Interviewer: The target is an Hpt domain-containing protein from Methylobacterium, and the sequence here may be just one domain of it. Hpt domains typically relay phosphoryl groups in bacterial signalling. The binder is an 81-residue minibinder.

Target: MSTPELVNASTIDELADVIGMERLEKLIDRFIASLAEAFPGEGRAAAEVGREAHTFVSMAGMLGCDALSEACRTLEHRVKRGEDIAAPLGEARRARDATHDALVRRRGG

Starting binder: SIRDIIEKLIDLLERAMERFMDSFDTGGGPPSDEIVDRLQRFFHRIISSLRRALKRTNDDEMAEELEELEEELEYLLEELE

Modelled complex:
Amino acid sequence: MSTPELVNASTIDELADVIGMERLEKLIDRFIASLAEAFPGEGRAAAEVGREAHTFVSMAGMLGCDALSEACRTLEHRVKRGEDIAAPLGEARRARDATHDALVRRRGG
Amino acid sequence: SIRDIIEKLIDLLERAMERFMDSFDTGGGPPSDEIVDRLQRFFHRIISSLRRALKRTNDDEMAEELEELEEELEYLLEELE
Repeated sequence: MSTPELVNASTIDELADVIGMERLEKLIDRFIASLAEAFPGEGRAAAEVGREAHTFVSMAGMLGCDALSEACRTLEHRVKRGEDIAAPLGEARRARDATHDALVRRRGG
Repeated sequence: SIRDIIEKLIDLLERAMERFMDSFDTGGGPPSDEIVDRLQRFFHRIISSLRRALKRTNDDEMAEELEELEEELEYLLEELE
């Protein structure tokens, strides 16, 4: 089954076990701020978008944001193949917004 | 002591993740794809090792493993600035 979660609770719990909730909450807040700046609406070179996508595959994966990580992986793959990226960029932005909202809800309770 | 190493590693890991996230907020540009890939591959190793160490596994091999992870993490931190 490959339906990626917006926020993987198992991954979050593992981090909390290791670094503690206080540090984890700070990291989540930093990631929320990064999401607010991700994939801006300006036309950017495909290579630049691909590097951003590559970084977000890693950042999202580390925090259990699997849906965003997979969307960014698809976007990065399309950039590397030199294919049109409009659709996967749109998917990455939607995943960004959904992930942002999910993380804000976790923080707010 | 192994506890001191664990505490240092947790602090370094938090700093590395924060700097990694900061790469989009600064004028310095994102880290290289190589550094990003190394950090991602290393992340799972260090979390797994720290979880085992926190279960009070006292072992000379664990201390050596954590020291090696510390060295790699310090290198990655320097590259993430």

Where on the target does the binder sit?

Designer: On a face made mostly of helices. The target's L27, F31, M59 and M62 form a greasy strip, with R23 and R30 along one side and E52, T55 and H54 towards one end. The binder lays its first two helices across it: M17, F20, M21 and F24 from helix 1, and V36, L39, F43 and I47 from helix 2. Its E14 and D22 pair with the target's R23 and R30. All of this is computed: the structures are predicted, and each verdict on binding comes from scoring those predictions, not from an experiment.

Interviewer: The first design carries E14D+F24K, both on helix 1. E14 bridges the target's R23, and F24 lies against E52, T55, F56 and M59. How does it do?

Designer: It scores below the baseline. D14 still touches R23 but loses the salt bridge, and K24 keeps only F56. New salt bridges, from the binder's E18 to R30 and D33 to K80, don't make up for it. Lysine probably replaces an aromatic ring poorly here, though the two mutations aren't separated.

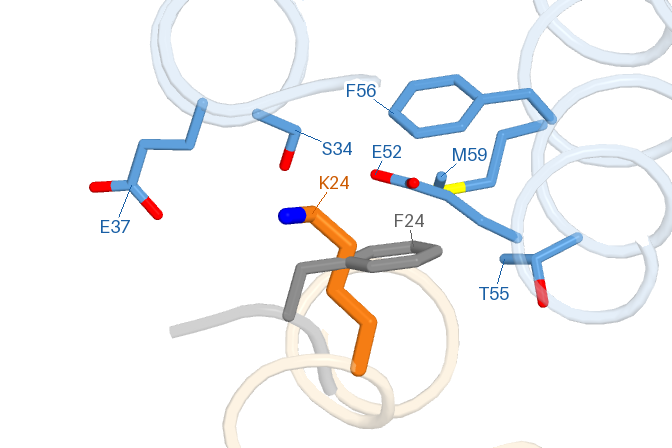
F24K on the binder, with the old side chain in gray, the new one in orange and target residues including E52, T55, F56 and M59 in blue. Dashes in these pictures mark polar contacts in a single prediction; the text follows the consensus of the predictions, so the two can differ.

Interviewer: So the start remains the baseline. Next is L13E+F24M, where L13 only grazes the target's I19.

Designer: That design scores far below the baseline. The model finds no placement it can trust, so there are no new contacts to read. One plausible factor is E13, which puts a charge beside a greasy isoleucine; the share owed to M24 is unknown.

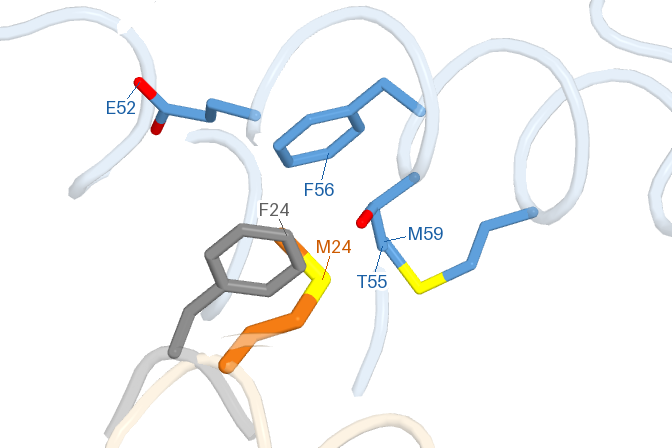
F24M on the binder, with the target's E52, T55, F56 and M59.

Interviewer: The baseline is unchanged, then. What about two histidines on helix 2, D33H+I47H? D33 rests on the target's H54, and I47 on V18.

Designer: Predicted to destabilize the complex, and by a wide margin. Again the placement is unreliable, so contacts can't explain the result. I47H does swap a greasy side chain for a polar one against a valine, which may contribute.

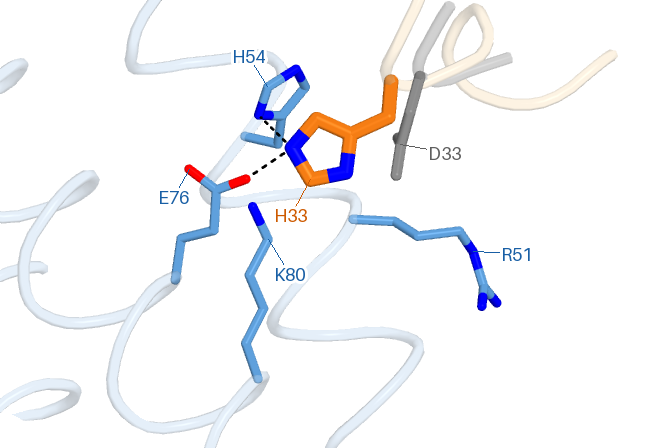
D33H on the binder, with the target's R51, H54, E76 and K80.

Interviewer: Still working from the start, the next design combines M17F+E18F+F24L on helix 1 with L39F on helix 2. What happens?

Designer: It scores far above the baseline, and all four mutations are carried forward. F17 reaches L27, F31, M59 and L63, where M17 touched L27 and M62. F18 packs against K26, L27 and R30, which E18 only grazed. F39 adds M59 to M62, while L24 gives up E52 and M59. The likely gain is more aromatic surface on a greasy strip, but nothing here says which mutation matters most.

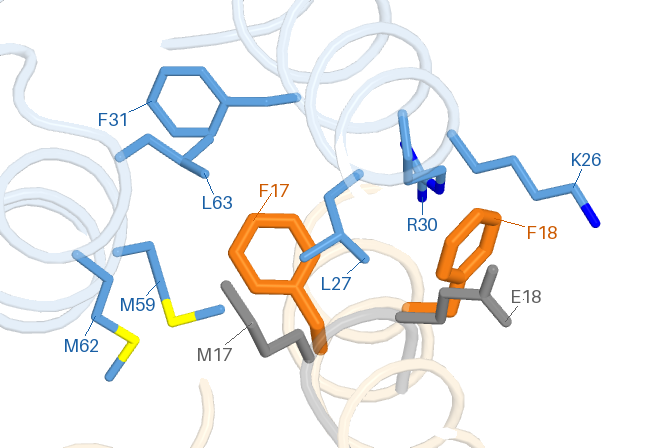
M17F and E18F on the binder, with target residues including L27, R30, F31, M59 and L63.

Interviewer: On that new baseline, P30T+D33H+V36A+F43V changes the loop and helix 2. P30 sits on the target's E48, R51 and E52, V36 on H54 and T55, and F43 on L15 and M62.

Designer: This one falls below the baseline. T30 comes only loosely near R51 and T55, A36 loses T55, and V43 loses L15. H33 actually keeps H54 and gains a hydrogen bond to it. Three smaller contact surfaces may outweigh that one gain.

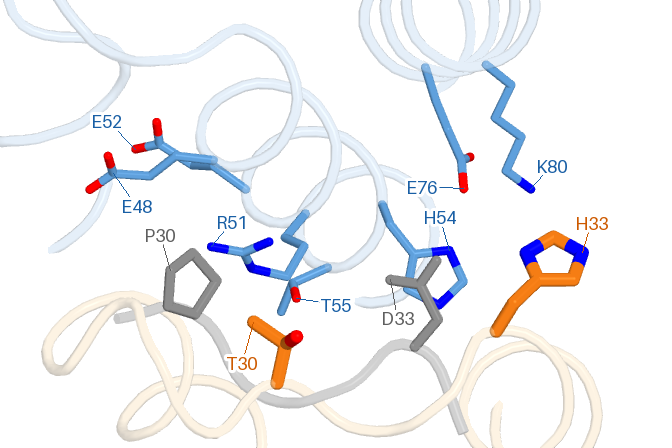
P30T and D33H on the binder, with target residues including E48, R51, E52 and H54.

Interviewer: Now E14K+P30F. E14 bridges the target's R23 and also touches L27.

Designer: The pair is predicted to destabilize the complex. F30 covers the same three residues as P30 did, so the visible change is at position 14: K14 keeps L27 but loses the bridge. A positive lysine near a positive arginine is a likely problem, though F30 isn't cleared.

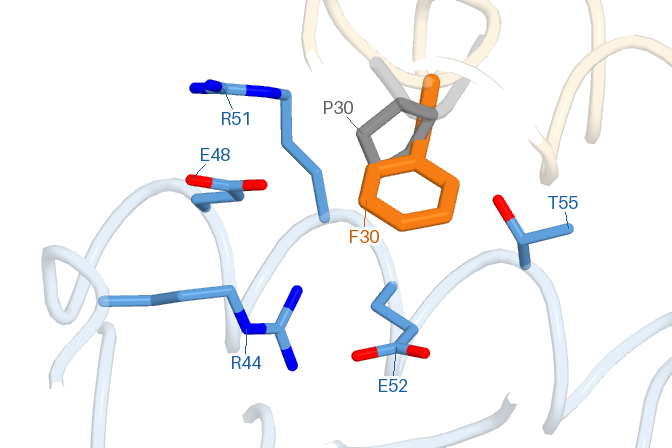
P30F on the binder, with the target's R44, E48, R51, E52 and T55.

Interviewer: The baseline holds. I10V+D33T+F43L trims three side chains, including I10, which packs on the target's I19 and R23.

Designer: Far below the baseline. V10 keeps both its partners, T33 keeps H54 but no longer has a charge, and L43 loses L15. Elsewhere, F17 drops F31 and F39 drops M59. These losses look modest beside so large a fall, so the contacts explain it only in part.

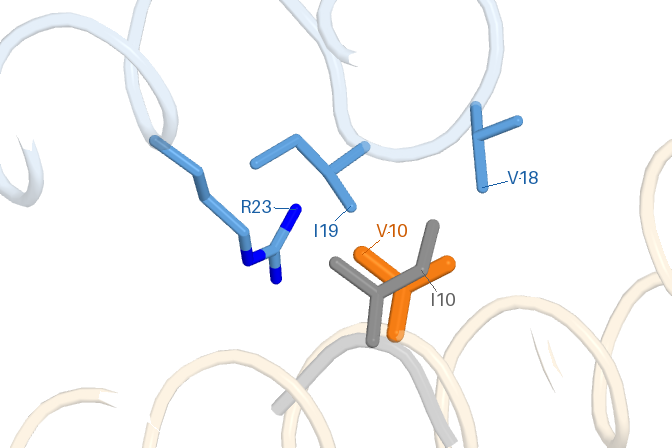
I10V on the binder, with the target's V18, I19 and R23.

Interviewer: D25 forms a salt bridge with the target's R30. What does D25P+F39V do?

Designer: It scores below the baseline. P25 loses the bridge and leans on E37 instead, while V39 merely grazes M62. Losing a charge pair and an aromatic ring would both be expected to hurt, and the design doesn't tell them apart.

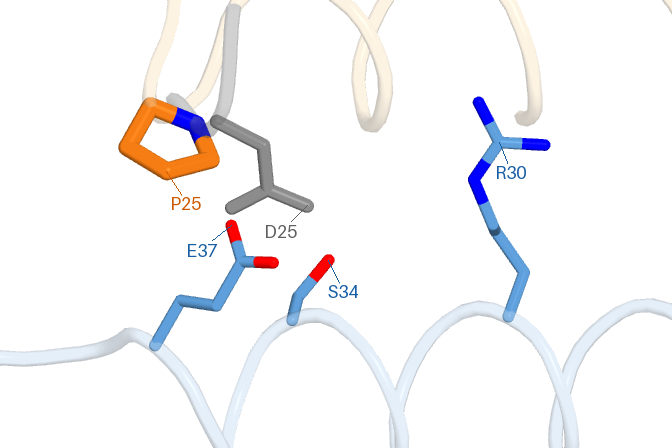
D25P on the binder, with the target's R30, S34 and E37.

Interviewer: The same proline returns in E7G+D25P+D37E+L50K. E7 bridges the target's R23, D37 hydrogen-bonds H54, and L50 packs on V18.

Designer: A heavy loss against the baseline. G7 touches nothing steadily, P25 again gives up R30, and E37 packs on H54 without the hydrogen bond. K50 is the exception: it still packs on V18 and adds a hydrogen bond to that residue's backbone. Removing two acids that face arginines is the likeliest cause.

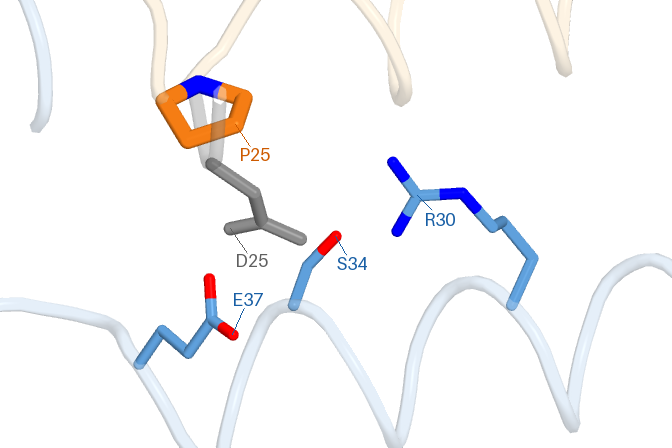
D25P in its second setting on the binder, with the target's R30, S34 and E37.

Interviewer: How about M21Y+D25G+F43D? M21 packs on the target's R30, F31 and M59, and its backbone hydrogen-bonds R30.

Designer: Strongly destabilizing, by prediction. The whole binder shifts. Y21 touches L27, F31 and M59 but loses the backbone bond, G25 has no bridge, and D43 keeps only M62. An acid at 43, among greasy neighbours, is a probable contributor.

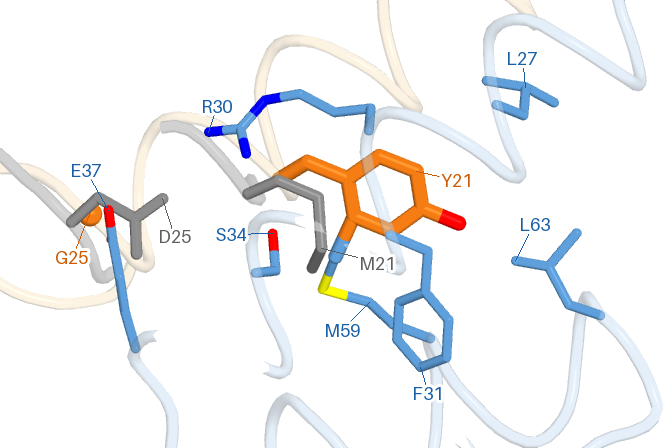
M21Y and D25G on the binder, with target residues including L27, R30, F31 and M59.

Interviewer: L50K comes back with just one partner, F20I. F20 packs on the target's M59.

Designer: This design is predicted to stabilize the complex, and both mutations join the baseline. I20 holds M59 as F20 did. K50 again packs on V18 and hydrogen-bonds its backbone, a bond leucine's side chain can't make. That may be the source of the gain, although F20I isn't tested alone.

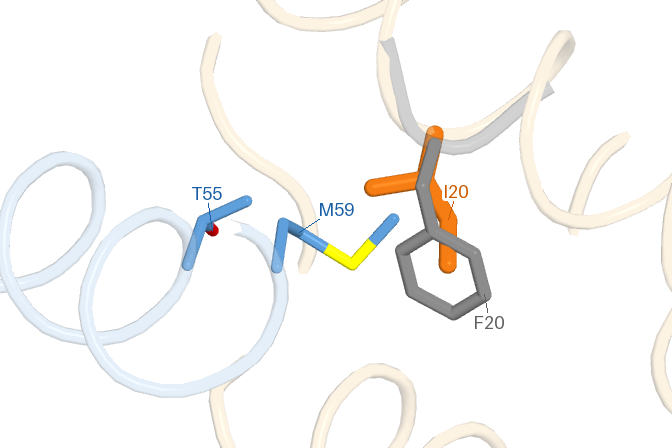
F20I on the binder, with the target's T55 and M59.

Interviewer: From there, M21K+D33L+I47M. D33 now also bridges the target's K80, with E76 close by.

Designer: Far below the baseline, with no dependable placement to inspect. A charged lysine where M21 faced F31 and M59 is a reasonable suspect, but the parts played by L33 and M47 stay open.

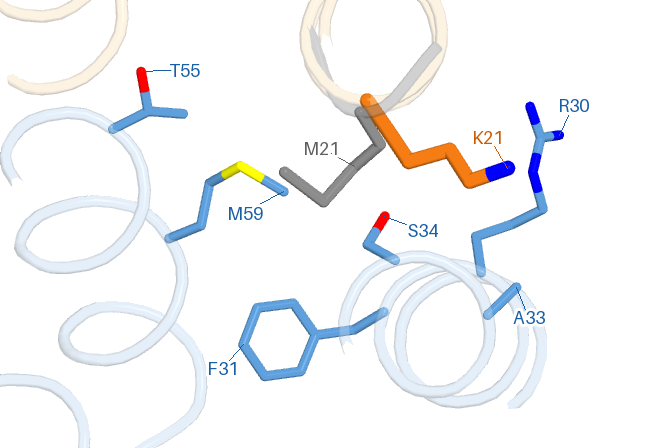
M21K on the binder, with target residues including R30, F31, S34 and M59.

Interviewer: S32G+Q40E looks gentler. S32 only grazes the target's R51, while Q40 hydrogen-bonds S58 and packs on M62.

Designer: It scores level with the baseline, which stays as it is. G32 sits as loosely as S32 did, and E40 keeps the hydrogen bond and M62 while also packing on S58. With the contacts nearly the same, an even score is unsurprising.

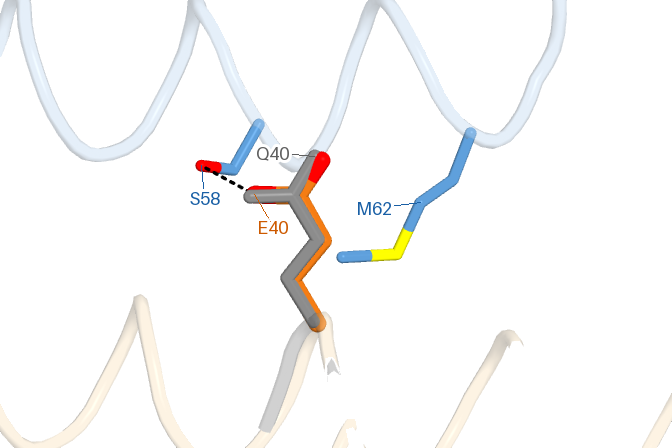
Q40E on the binder, with the target's S58 and M62.

Interviewer: I10L+L24F+L77E restores the original phenylalanine at 24 and changes L77 on helix 3, away from the target.

Designer: That scores above the baseline, and all three mutations are kept. L10 and F24 hold the same residues as their predecessors: I19 and R23 for one, E52, T55 and F56 for the other. Around them, L13 settles on I19, F17 adds M62 and F43 adds M59. The wider greasy contact may explain the gain, but no single mutation can claim it.

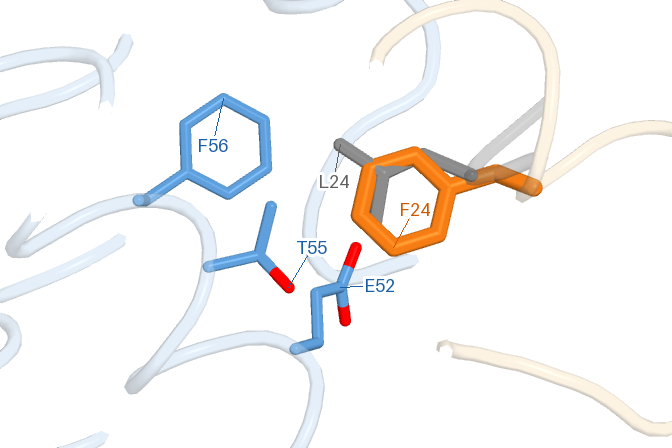
L24F on the binder, with the target's E52, T55 and F56.

Interviewer: With that as the baseline, E14L+F17W+D22N+D37E. E14 now bridges both R23 and K26 on the target, and D22 bridges R30.

Designer: Below the baseline. W17 keeps all of F17's contacts and adds a hydrogen bond to the backbone of L27, and E37 keeps its bond to H54. L14, however, packs on R23 and K26 without bridging them, and N22 has only a hydrogen bond to R30. Two negative charges lost beside basic residues is the likelier reason.

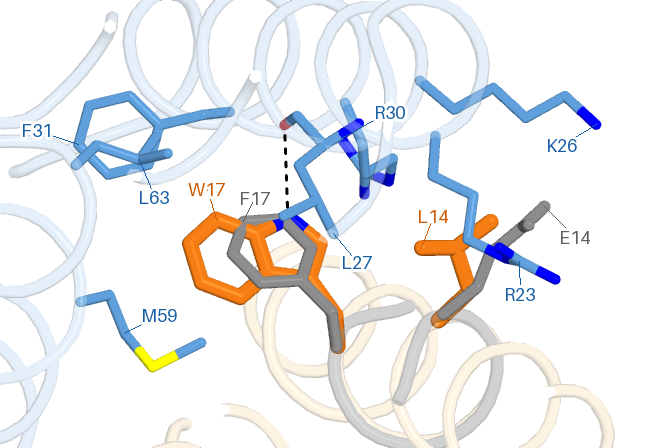
E14L and F17W on the binder, with target residues including R23, K26, L27, F31 and M59.

Interviewer: Same two positions, smaller side chains: E14D+F17N.

Designer: Predicted to destabilize the complex severely. The placement can't be trusted, so the new contacts are unknown. Polar asparagine in place of a phenylalanine that touches L27, F31, M59, M62 and L63 is probably costly, with D14's share unresolved.

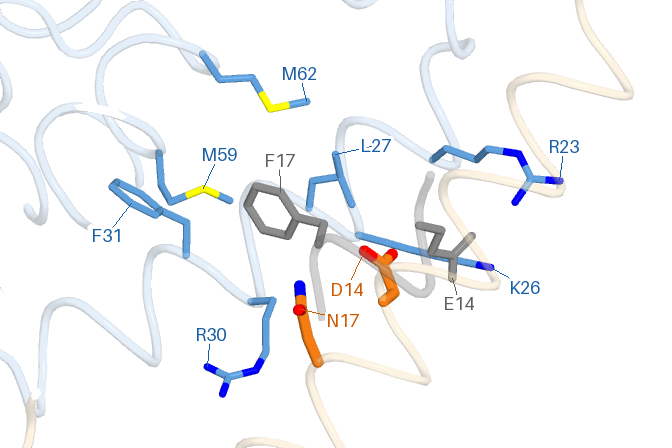
E14D and F17N laid onto the earlier design's pose, with target residues including R23, K26, L27, F31 and M59.

Interviewer: A16L+M21L+D33L puts in three leucines. A16 doesn't touch the target.

Designer: The score drops below the baseline. L21 keeps every contact of M21 and adds S34, and L16 stays clear of the target. L33 packs on R51 and H54 but loses the salt bridge to K80. That lost charge may matter, though D33 also sat uncomfortably close to E76.

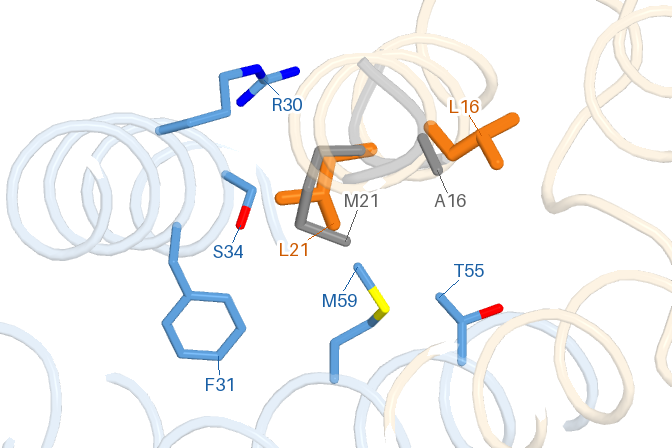
A16L and M21L on the binder, with target residues including R30, F31, S34 and M59.

Interviewer: M21L appears again in E7Q+M21L+R51S. R51 here means the binder's own, which only grazes the target's V18.

Designer: Also below the baseline. Q7 swaps its salt bridge with R23 for a hydrogen bond, S51 is as loose as R51 was, and L21 again looks fine. F17 loses F31 and M62. The weaker pairing at position 7 is one possible cause.

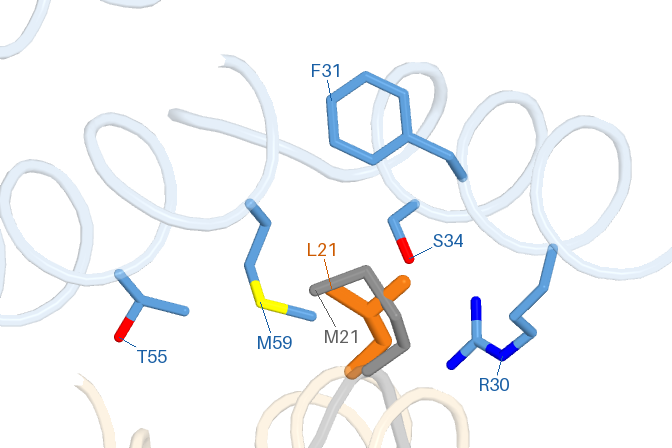
M21L alongside E7Q and R51S on the binder, with target residues including R30, F31, S34 and M59.

Interviewer: And M21L+R51S+E61A, which leaves E7 alone? E61 is on helix 3, off the interface.

Designer: It too is predicted to destabilize the complex. L21 gains S34 as before, yet F17 again loses F31 and M62, L13 loses I19, and D25 ends up near the like-charged E37. The direct contacts at the mutated positions don't explain the drop.

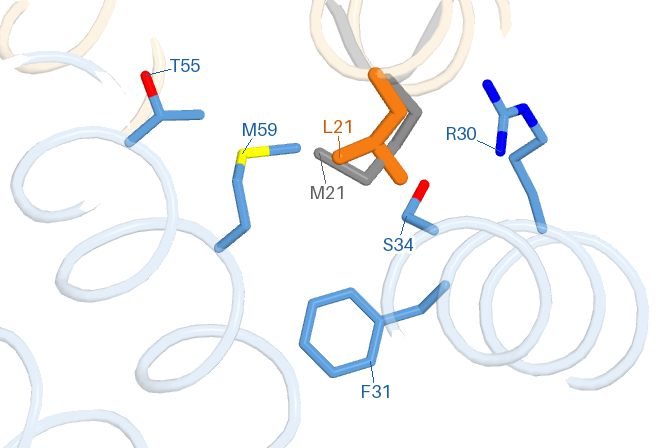
M21L alongside R51S and E61A on the binder, with target residues including R30, F31, S34 and M59.

Interviewer: Which design is the overall best, then?

Designer: The one that brought in I10L+L24F+L77E. Against the start it carries I10L, M17F, E18F, F20I, L39F, L50K and L77E, with F24 back in its original form, and it is predicted to score far above that start.

Final binder: SIRDIIEKLLDLLERAFFRIMDSFDTGGGPPSDEIVDRFQRFFHRIISSKRRALKRTNDDEMAEELEELEEELEYLEEELE

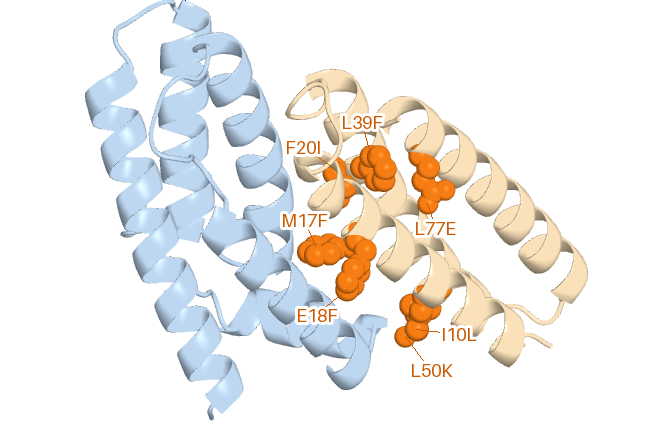
The whole final complex, with the target in pale blue, the binder in pale orange and the side chains that differ from the start as orange spheres.

Interviewer: What does this target want from a binder?

Designer: The predictions favor a greasy core with acids around it. On the binder, F17 covers the target's L27, F31, M59, M62 and L63, and asparagine or tryptophan there appeared only in losing designs. F18 lies along K26, L27 and R30. Position 24 wants a large greasy side chain: phenylalanine and leucine both appear in winning designs, lysine and methionine only in losing ones. Position 43 favors phenylalanine over valine, leucine or aspartate.

Opposite R23, K26 and R30, the binder does best with E7, D11, E14 and D22. Every change tried at 7, 14 or 22 came in a losing design, even E14D, which keeps the charge. D33, between H54 and K80, also resisted every replacement. At the far end, K50 suits V18, though it won in one combination and lost in another.

Avoid charged or small polar side chains facing the greasy strip, and positive ones facing the arginines. M21 is best left alone, for reasons the contacts don't show. Position 40 is more forgiving, as glutamine and glutamate score alike. Most mutations came in groups, so these are leanings rather than rules, and whether any of these designs really binds is unknown.